Design review of an antibody Fv against Brachionus L antigen family member 3

The starting design was an antibody Fv that lay across the strands of L antigen family member 3 from Brachionus and reached onto a neighbouring helix. All structures and binding outcomes described here were computed, not measured.

Target sequence: MNDLLTAQLTIPFSCQKHAKIVYETLRVDQEPRKNLIKREISLNPSSVTVAWWAKESRILRVSVQSIIDHIHSILTTIHQFE

Starting design: VH: EVQLQESGPGLVKPSETLSLTCTVSGDSFGINFWNWIRQPPGRALEWMGYINFQGYPVYSLSLRSRITISRDTSKNQYSLRLSSVTAADTAMYYCALKSLSGPPQTYWGQGTTVTVSS VL: DIVLTQSPSSLSASVGDRVTITCRASESVSDSGSDYLHWFQQKPGKAPKLLIYLADELASGVPSRFSGSGSGTDFTLTISSLQPEDFATYYCQQTYSHPWTFGQGTKLEIK

Here is the predicted structure of the unmutated complex.
Amino acid sequence: MNDLLTAQLTIPFSCQKHAKIVYETLRVDQEPRKNLIKREISLNPSSVTVAWWAKESRILRVSVQSIIDHIHSILTTIHQFE
Amino acid sequence: EVQLQESGPGLVKPSETLSLTCTVSGDSFGINFWNWIRQPPGRALEWMGYINFQGYPVYSLSLRSRITISRDTSKNQYSLRLSSVTAADTAMYYCALKSLSGPPQTYWGQGTTVTVSS
Amino acid sequence: DIVLTQSPSSLSASVGDRVTITCRASESVSDSGSDYLHWFQQKPGKAPKLLIYLADELASGVPSRFSGSGSGTDFTLTISSLQPEDFATYYCQQTYSHPWTFGQGTKLEIK
């Protein structure tokens, strides 16, 4: 536990509906290395929060970037259909 | 180190409002959930709700109509109000901070007993 | 509400024993990345303390004789060699969905 690398991300949304869509979609994404990285995704009324704890910096960076890329994709999809 | 302490009246009359304050010493930046959790005598822990770092509360379904959790960041305090109390609300009340900043941790106050009695 | 059922409700064991406590959720408390199940220890007259986070992560300052495992609906807390200070009640908690819920507790008594 003492050697864990951490990161946090809070993503604000204009409404609760968008926050919930992102939250539910992110939760289906695979995290293939659970013994090397843990994450907690939480839904708030107008935001989604993600916290990570990782044993290696490379795995942390990859996981964070993957979530950011996926959020961008989800928001692009929401924008196209509203 | 983060420390929490509950304060408030230990005796509340039926139908009145239970009001407690949690004072937090030592701040934690980032994602935090400030919880209220109660434990009736000899029974299991019951999660009542939290207020998050952005000031948004979330409540248990069974208490939603009677509960308010609020935070005063200037005093580093958060509070619980539970209206229309009955004997079933007699319990030990804990404040607890779930911190996702750094190593995962939950900090608990010592608890305060609240008795609902005439 | 996700109901967490612990087994056994109580047990007695001797110092040095290996103790296993289970927690079963009424529906999955896991997503594709994490298991949202935590373990707490509560000694008589004291506030609870976090033991295990996200099913199998040992909390800071917790002795290595404690460990957790499981995913989905079935979770286990293990104490590999029971010590006198482990006399307590143990609770599981899920934070997968609101409302957050606790199990009913497992009281561990030392013979």

Residues are numbered sequentially along each chain, without an antibody numbering scheme. Heavy-chain CDR-H1 and CDR-H2 met target Q8, T10 and the stretch from N44 to T49, while CDR-H3 covered target E40, A51 and W53. Light-chain CDR-L1 and CDR-L3 gathered around target R27 on the helix, and CDR-L2 lay against target K38. Salt bridges joined heavy-chain K98 to target E40, light-chain D31 to target R27, and light-chain D56 to target K38. This design served as the first lead.

Versus the current lead, the light-chain D31L+E57D mutant was predicted to be a far weaker binder. No reliable pose emerged. In CDR-L1, D31 had paired with target R27, and in CDR-L2, E57 had rested against target K38. Leucine cannot form a salt bridge, which makes the lost charge a plausible cause, although the shorter acid at position 57 may have contributed.

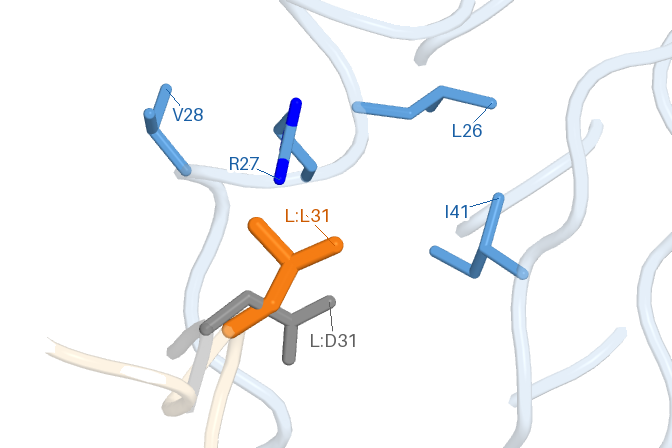
Light-chain D31L is shown beside target L26, R27, V28 and I41, with the old side chain gray, the new one orange and target residues blue. In every panel, a dashed line is a polar contact in that particular model; a bond that most other predictions lack is treated as absent in the text.

The modelled affinity of heavy-chain G30V+L100G was much lower than that of the current lead, and the mutant could not be placed with confidence. G30 in CDR-H1 had only grazed target Q8, whereas L100 in CDR-H3 had lain against target E40, A51 and W53. Glycine probably left that surface uncovered and loosened the loop, though valine could also have strained CDR-H1.

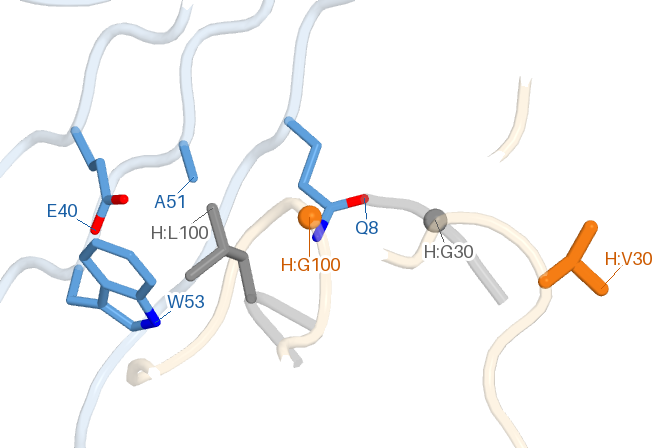
Heavy-chain L100G and G30V are laid onto the earlier pose, with target Q8, E40, A51 and W53.

With heavy-chain Q54M+S101T, predicted affinity fell. Q54 in CDR-H2 and S101 in CDR-H3 had hydrogen-bonded to target S47 and Q8, respectively. The pose shifted, leaving M54 loosely near target H70 and S73, and T101 against target I21. Heavy-chain L100 also lost its hold on target Q8 and A51. The two polar contacts may have helped keep the Fv in register.

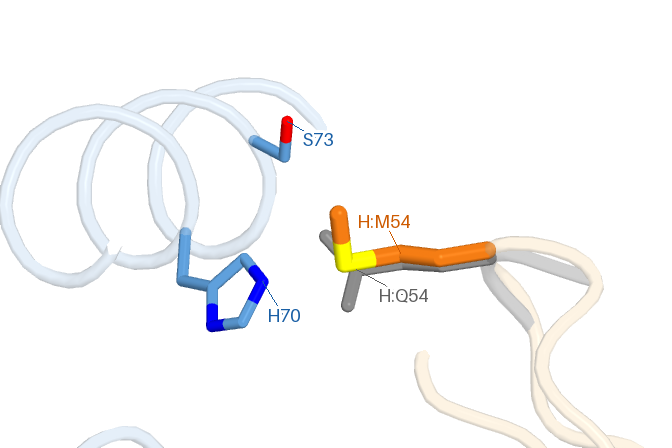
Heavy-chain Q54M appears near target H70 and S73, with the old binder laid onto the new pose.

Heavy-chain L100H+P104M made little difference to predicted binding. Histidine kept the leucine's packing and its backbone hydrogen bond to target Q8, and added a hydrogen bond to target E40. Methionine, also in CDR-H3, lay on target W53 as proline had. Position 100 thus seemed to need some bulk without requiring leucine. Neither replacement was kept.

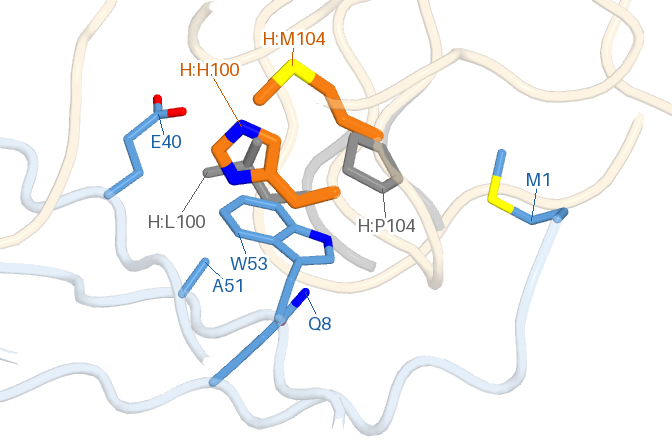
Heavy-chain L100H and P104M are shown with target M1, Q8, E40, A51 and W53.

Heavy-chain Q105R rendered the binder neither more nor less potent in the model. Neither side chain at this CDR-H3 position made steady contact with the target, so the added charge apparently had no partner. Minor contacts appeared elsewhere, but the lead stayed unchanged.

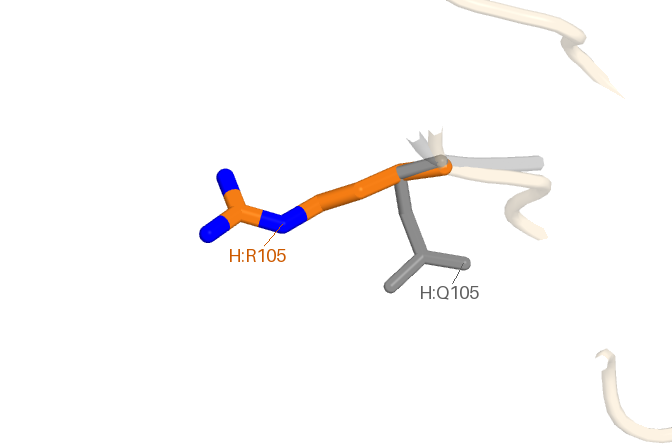
Heavy-chain Q105R is shown with no target residue close enough to be drawn.

The mutant combining heavy-chain F53H with light-chain E57W+W100Y gave a predicted gain in affinity and became the current lead. In CDR-H2, histidine traded the phenylalanine's packing on target T10 and T49 for a hydrogen bond to T10. Light-chain W57 extended the glutamate's contact with target K38 to target L4 and W53, surfaces well suited to a broad ring. Light-chain position 100, in CDR-L3, had no steady contact before or after. The gain could not be assigned to any one replacement.

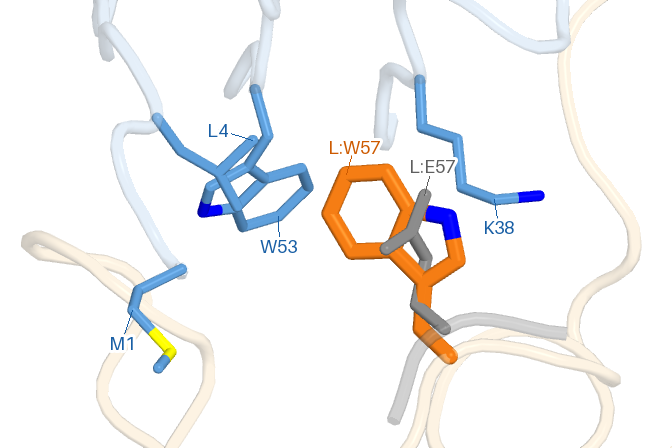
Light-chain E57W is shown with target M1, L4, K38 and W53.

Against the new lead, heavy-chain F33I+S101G was expected to bind about equally well. Isoleucine in CDR-H1 gave up the phenylalanine's contact with target S42. Glycine lost the serine's hydrogen bond to target Q8, but its backbone bonded to target T6, perhaps in compensation. Neither original side chain looked indispensable, though both were retained.

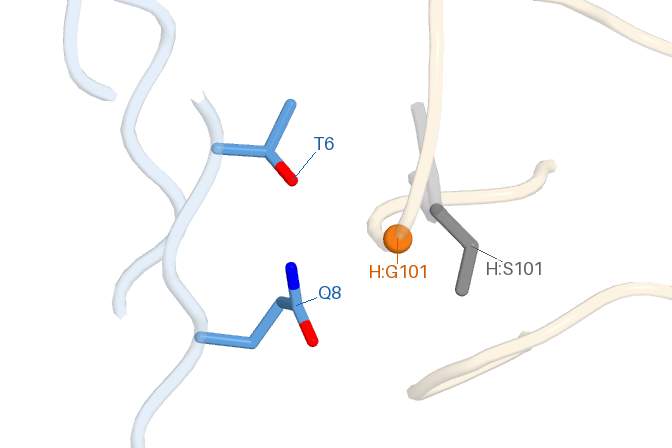
Heavy-chain S101G is shown with target T6 and Q8.

The computed affinity of light-chain W57S was about the same as that of the current lead. Serine only brushed target K38, abandoning the tryptophan's packing on target L4, K38 and W53. The contacts did not explain why this cost so little, and the result argued against crediting the earlier gain to the ring's packing. W57 stayed in the lead.

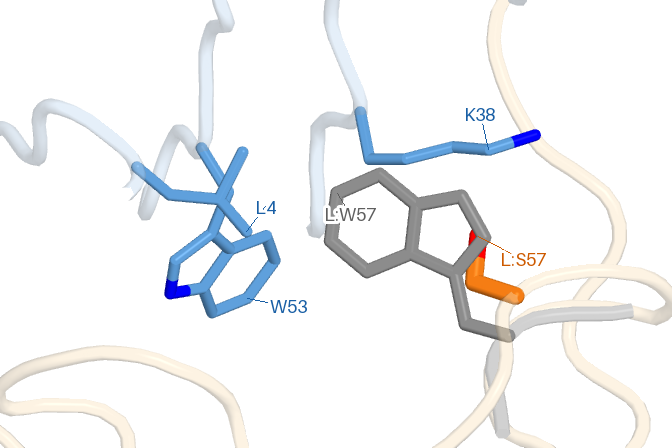
Light-chain W57S is shown with target L4, K38 and W53.

With heavy-chain Y50P+G102F, modelled affinity dropped. Y50 in CDR-H2 had lightly touched target L43 and N44, and proline made no steady contact. In CDR-H3, F102 spread over target N2, L4, T6 and W53 but lacked the glycine's backbone hydrogen bond to W53. Heavy-chain I31 and N52 also lost target contacts. Proline may have distorted the base of CDR-H2, or the ring may have displaced the neighbouring loops.

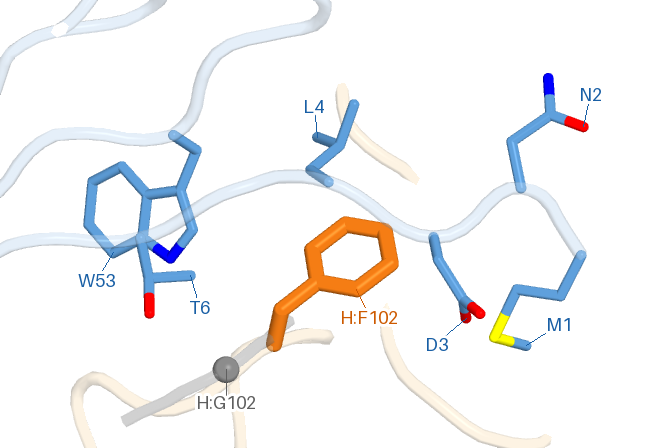
Heavy-chain G102F is shown with target M1, N2, D3, L4, T6 and W53.

Heavy-chain S101T together with light-chain D31R+S34Y was predicted to impair binding severely, and no dependable pose was found. The original residues had bonded to target Q8, R27 and the backbone of R39, respectively. Arginine would set a positive charge against target R27, and tyrosine might not fit where a serine had approached the strand. Either seemed a plausible cause, with threonine a further suspect.

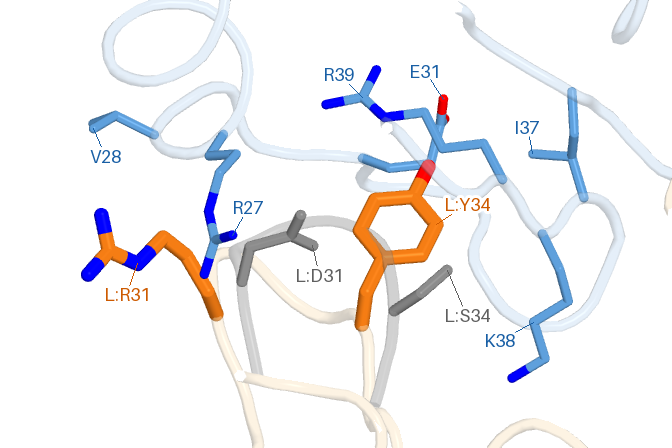
Light-chain S34Y and D31R are shown with target R27, V28, E31, I37, K38 and R39.

Heavy-chain N52D with light-chain S32A rendered the binder more potent in the prediction, and both were carried forward. In CDR-H2, aspartate lost the asparagine's hydrogen bond to target N44. In CDR-L1, alanine shed the serine's side-chain hydrogen bonds, kept the backbone bond to target R27, and nestled against target V28, D29 and Q30. A methyl group may have suited this close approach while being cheaper to bury than a hydroxyl, but neither replacement was tested alone.

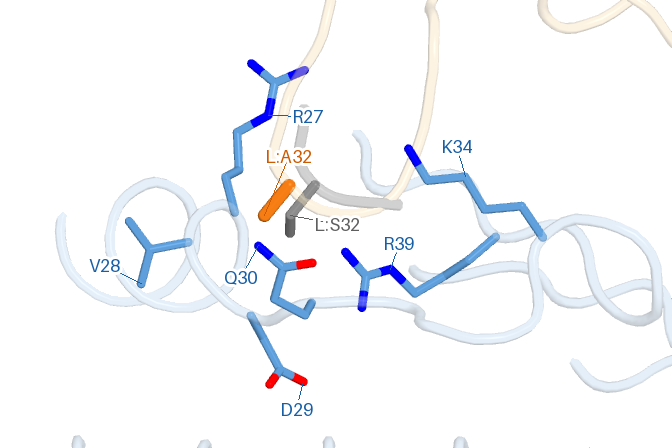
Light-chain S32A is shown with target R27, V28, D29, Q30, K34 and R39.

Light-chain S34L+Y53Q brought a large predicted loss in affinity, with no trustworthy pose. S34 had hydrogen-bonded to the backbone of target R39, while the framework residue Y53 had bonded to target E40 and leaned on target W53. Leucine, like tyrosine before it, was larger than serine and could not reproduce its bond. That suggested a need for a small polar residue at position 34, though Y53Q could have shared the blame.

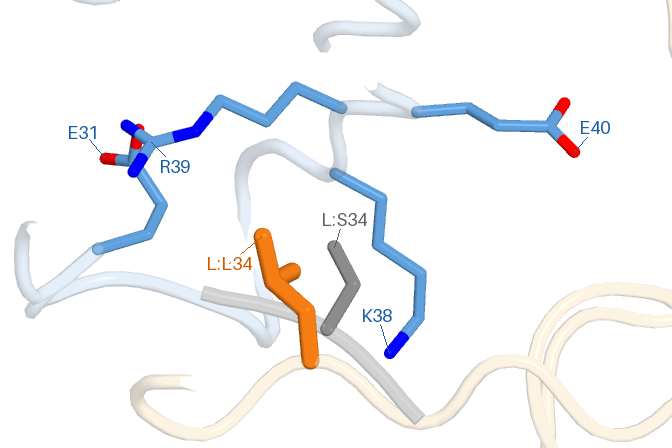
Light-chain S34L is shown with target E31, K38, R39 and E40.

Versus the current lead, heavy-chain G102S was predicted to be the stronger binder, and it took over as lead. Serine hydrogen-bonded to the backbone of target L4 and touched target T6, while the backbone bond to target W53 passed from position 102 to heavy-chain S101. Heavy-chain P104 regained contact with target W53, and light-chain L54 gained a backbone bond to target K38, although light-chain Y53 released target E40. This gain belonged to a single replacement, probably because a small hydroxyl could reach the target backbone without crowding the loop.

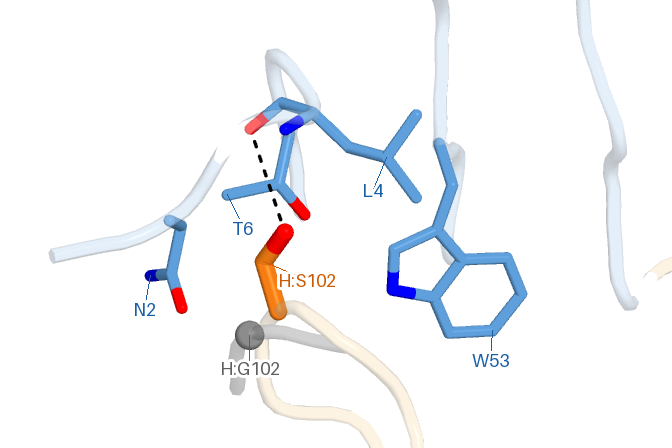
Heavy-chain G102S is shown with target N2, L4, T6 and W53.

For heavy-chain Q54E with light-chain G33S, the expected affinity was lower than that of the current lead. Glutamate lost the glutamine's hydrogen bonds to target S46 and S47, perhaps because it lacks the amide donor. In CDR-L1, S33 gained a hydrogen bond to target R39, but may have disturbed a turn where glycine had skimmed the target loop around Q30.

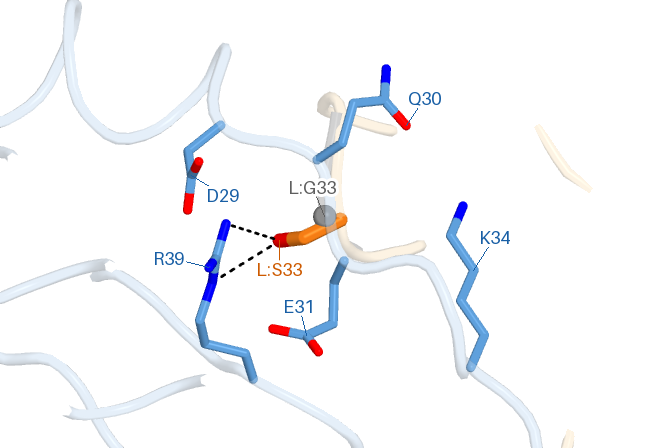
Light-chain G33S is shown with target D29, Q30, E31, K34 and R39.

With light-chain A32V+Y53Q+L54M, computed affinity fell steeply. Valine lost the alanine's backbone bond to target R27 and its snug packing, suggesting that a branched side chain was too large here. Y53 had by then only grazed target L4, and glutamine made no steady contact. In CDR-L2, M54 still packed on target K38 and W53 and reached E40, but lost the backbone bond to K38. Light-chain W57 also came away from target N35, L36 and I37. The individual contributions remained unresolved.

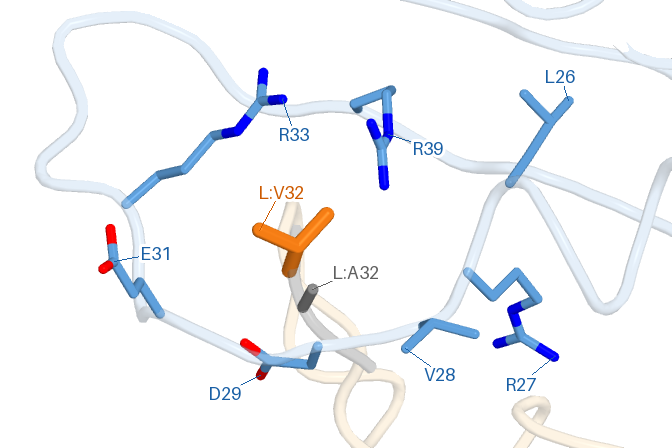
Light-chain A32V is shown with target L26, R27, V28, D29, E31, R33 and R39.

Heavy-chain V58L with light-chain Y36D+Y96F was predicted to weaken binding greatly. In CDR-L3, F96 preserved the tyrosine's contacts with target Y23 and R27, while heavy-chain L58 in CDR-H2 loosened the valine's contact with target P45. The largest change was in CDR-L1, where Y36 had packed on target E40 and bonded to the backbone of target I41. Aspartate did neither and introduced an acid near E40, making it the likeliest culprit.

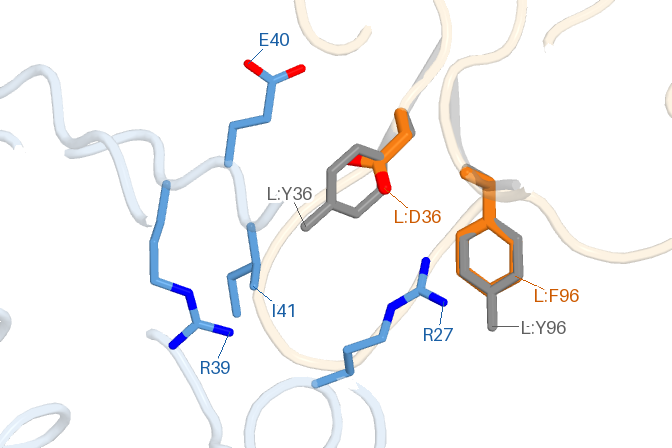
Light-chain Y96F and Y36D are shown with target R27, R39, E40 and I41.

The best design overall carried heavy-chain N52D+F53H+G102S and light-chain S32A+E57W+W100Y. It was predicted to bind far better than the starting design, with a confidently modelled interface.

Final design: VH: EVQLQESGPGLVKPSETLSLTCTVSGDSFGINFWNWIRQPPGRALEWMGYIDHQGYPVYSLSLRSRITISRDTSKNQYSLRLSSVTAADTAMYYCALKSLSSPPQTYWGQGTTVTVSS VL: DIVLTQSPSSLSASVGDRVTITCRASESVSDAGSDYLHWFQQKPGKAPKLLIYLADWLASGVPSRFSGSGSGTDFTLTISSLQPEDFATYYCQQTYSHPYTFGQGTKLEIK

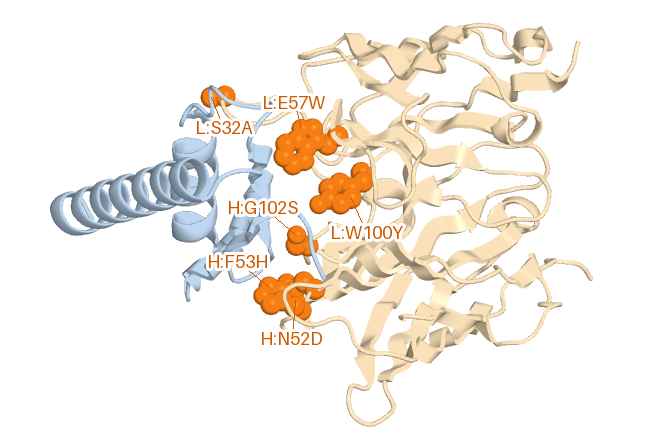
The whole final complex is shown with the target pale blue, the binder pale orange and the side chains that differ from the start as orange spheres.

The predictions favored a binder that matched the target's charges and hydrogen-bonded to its exposed backbone. In the light chain, that meant an acid at position 31 for target R27, alanine at 32 against the helix, a small hydroxyl at 34 for the backbone of target R39, and tyrosine at 36 for target E40 and I41. In the heavy chain, it meant glutamine at 54 for target S46 and S47, leucine or histidine at 100 over target A51 and W53, and serine at 102 for the backbone of target L4. The salt bridges from heavy-chain K98 to target E40 and light-chain D56 to target K38 were still present at the end, but were never tested.

The predictions disfavored mutants that removed or reversed the charge at light-chain 31, added bulk at light-chain 32 to 34, replaced light-chain Y36 or Y53, stripped the side chain from heavy-chain 100, or gave up the amide at heavy-chain 54. All of these warnings came from combined replacements, so they were less certain than the benefit of heavy-chain S102. Light-chain 57 and heavy-chain 105 tolerated change, and broader packing alone was a poor guide to predicted affinity.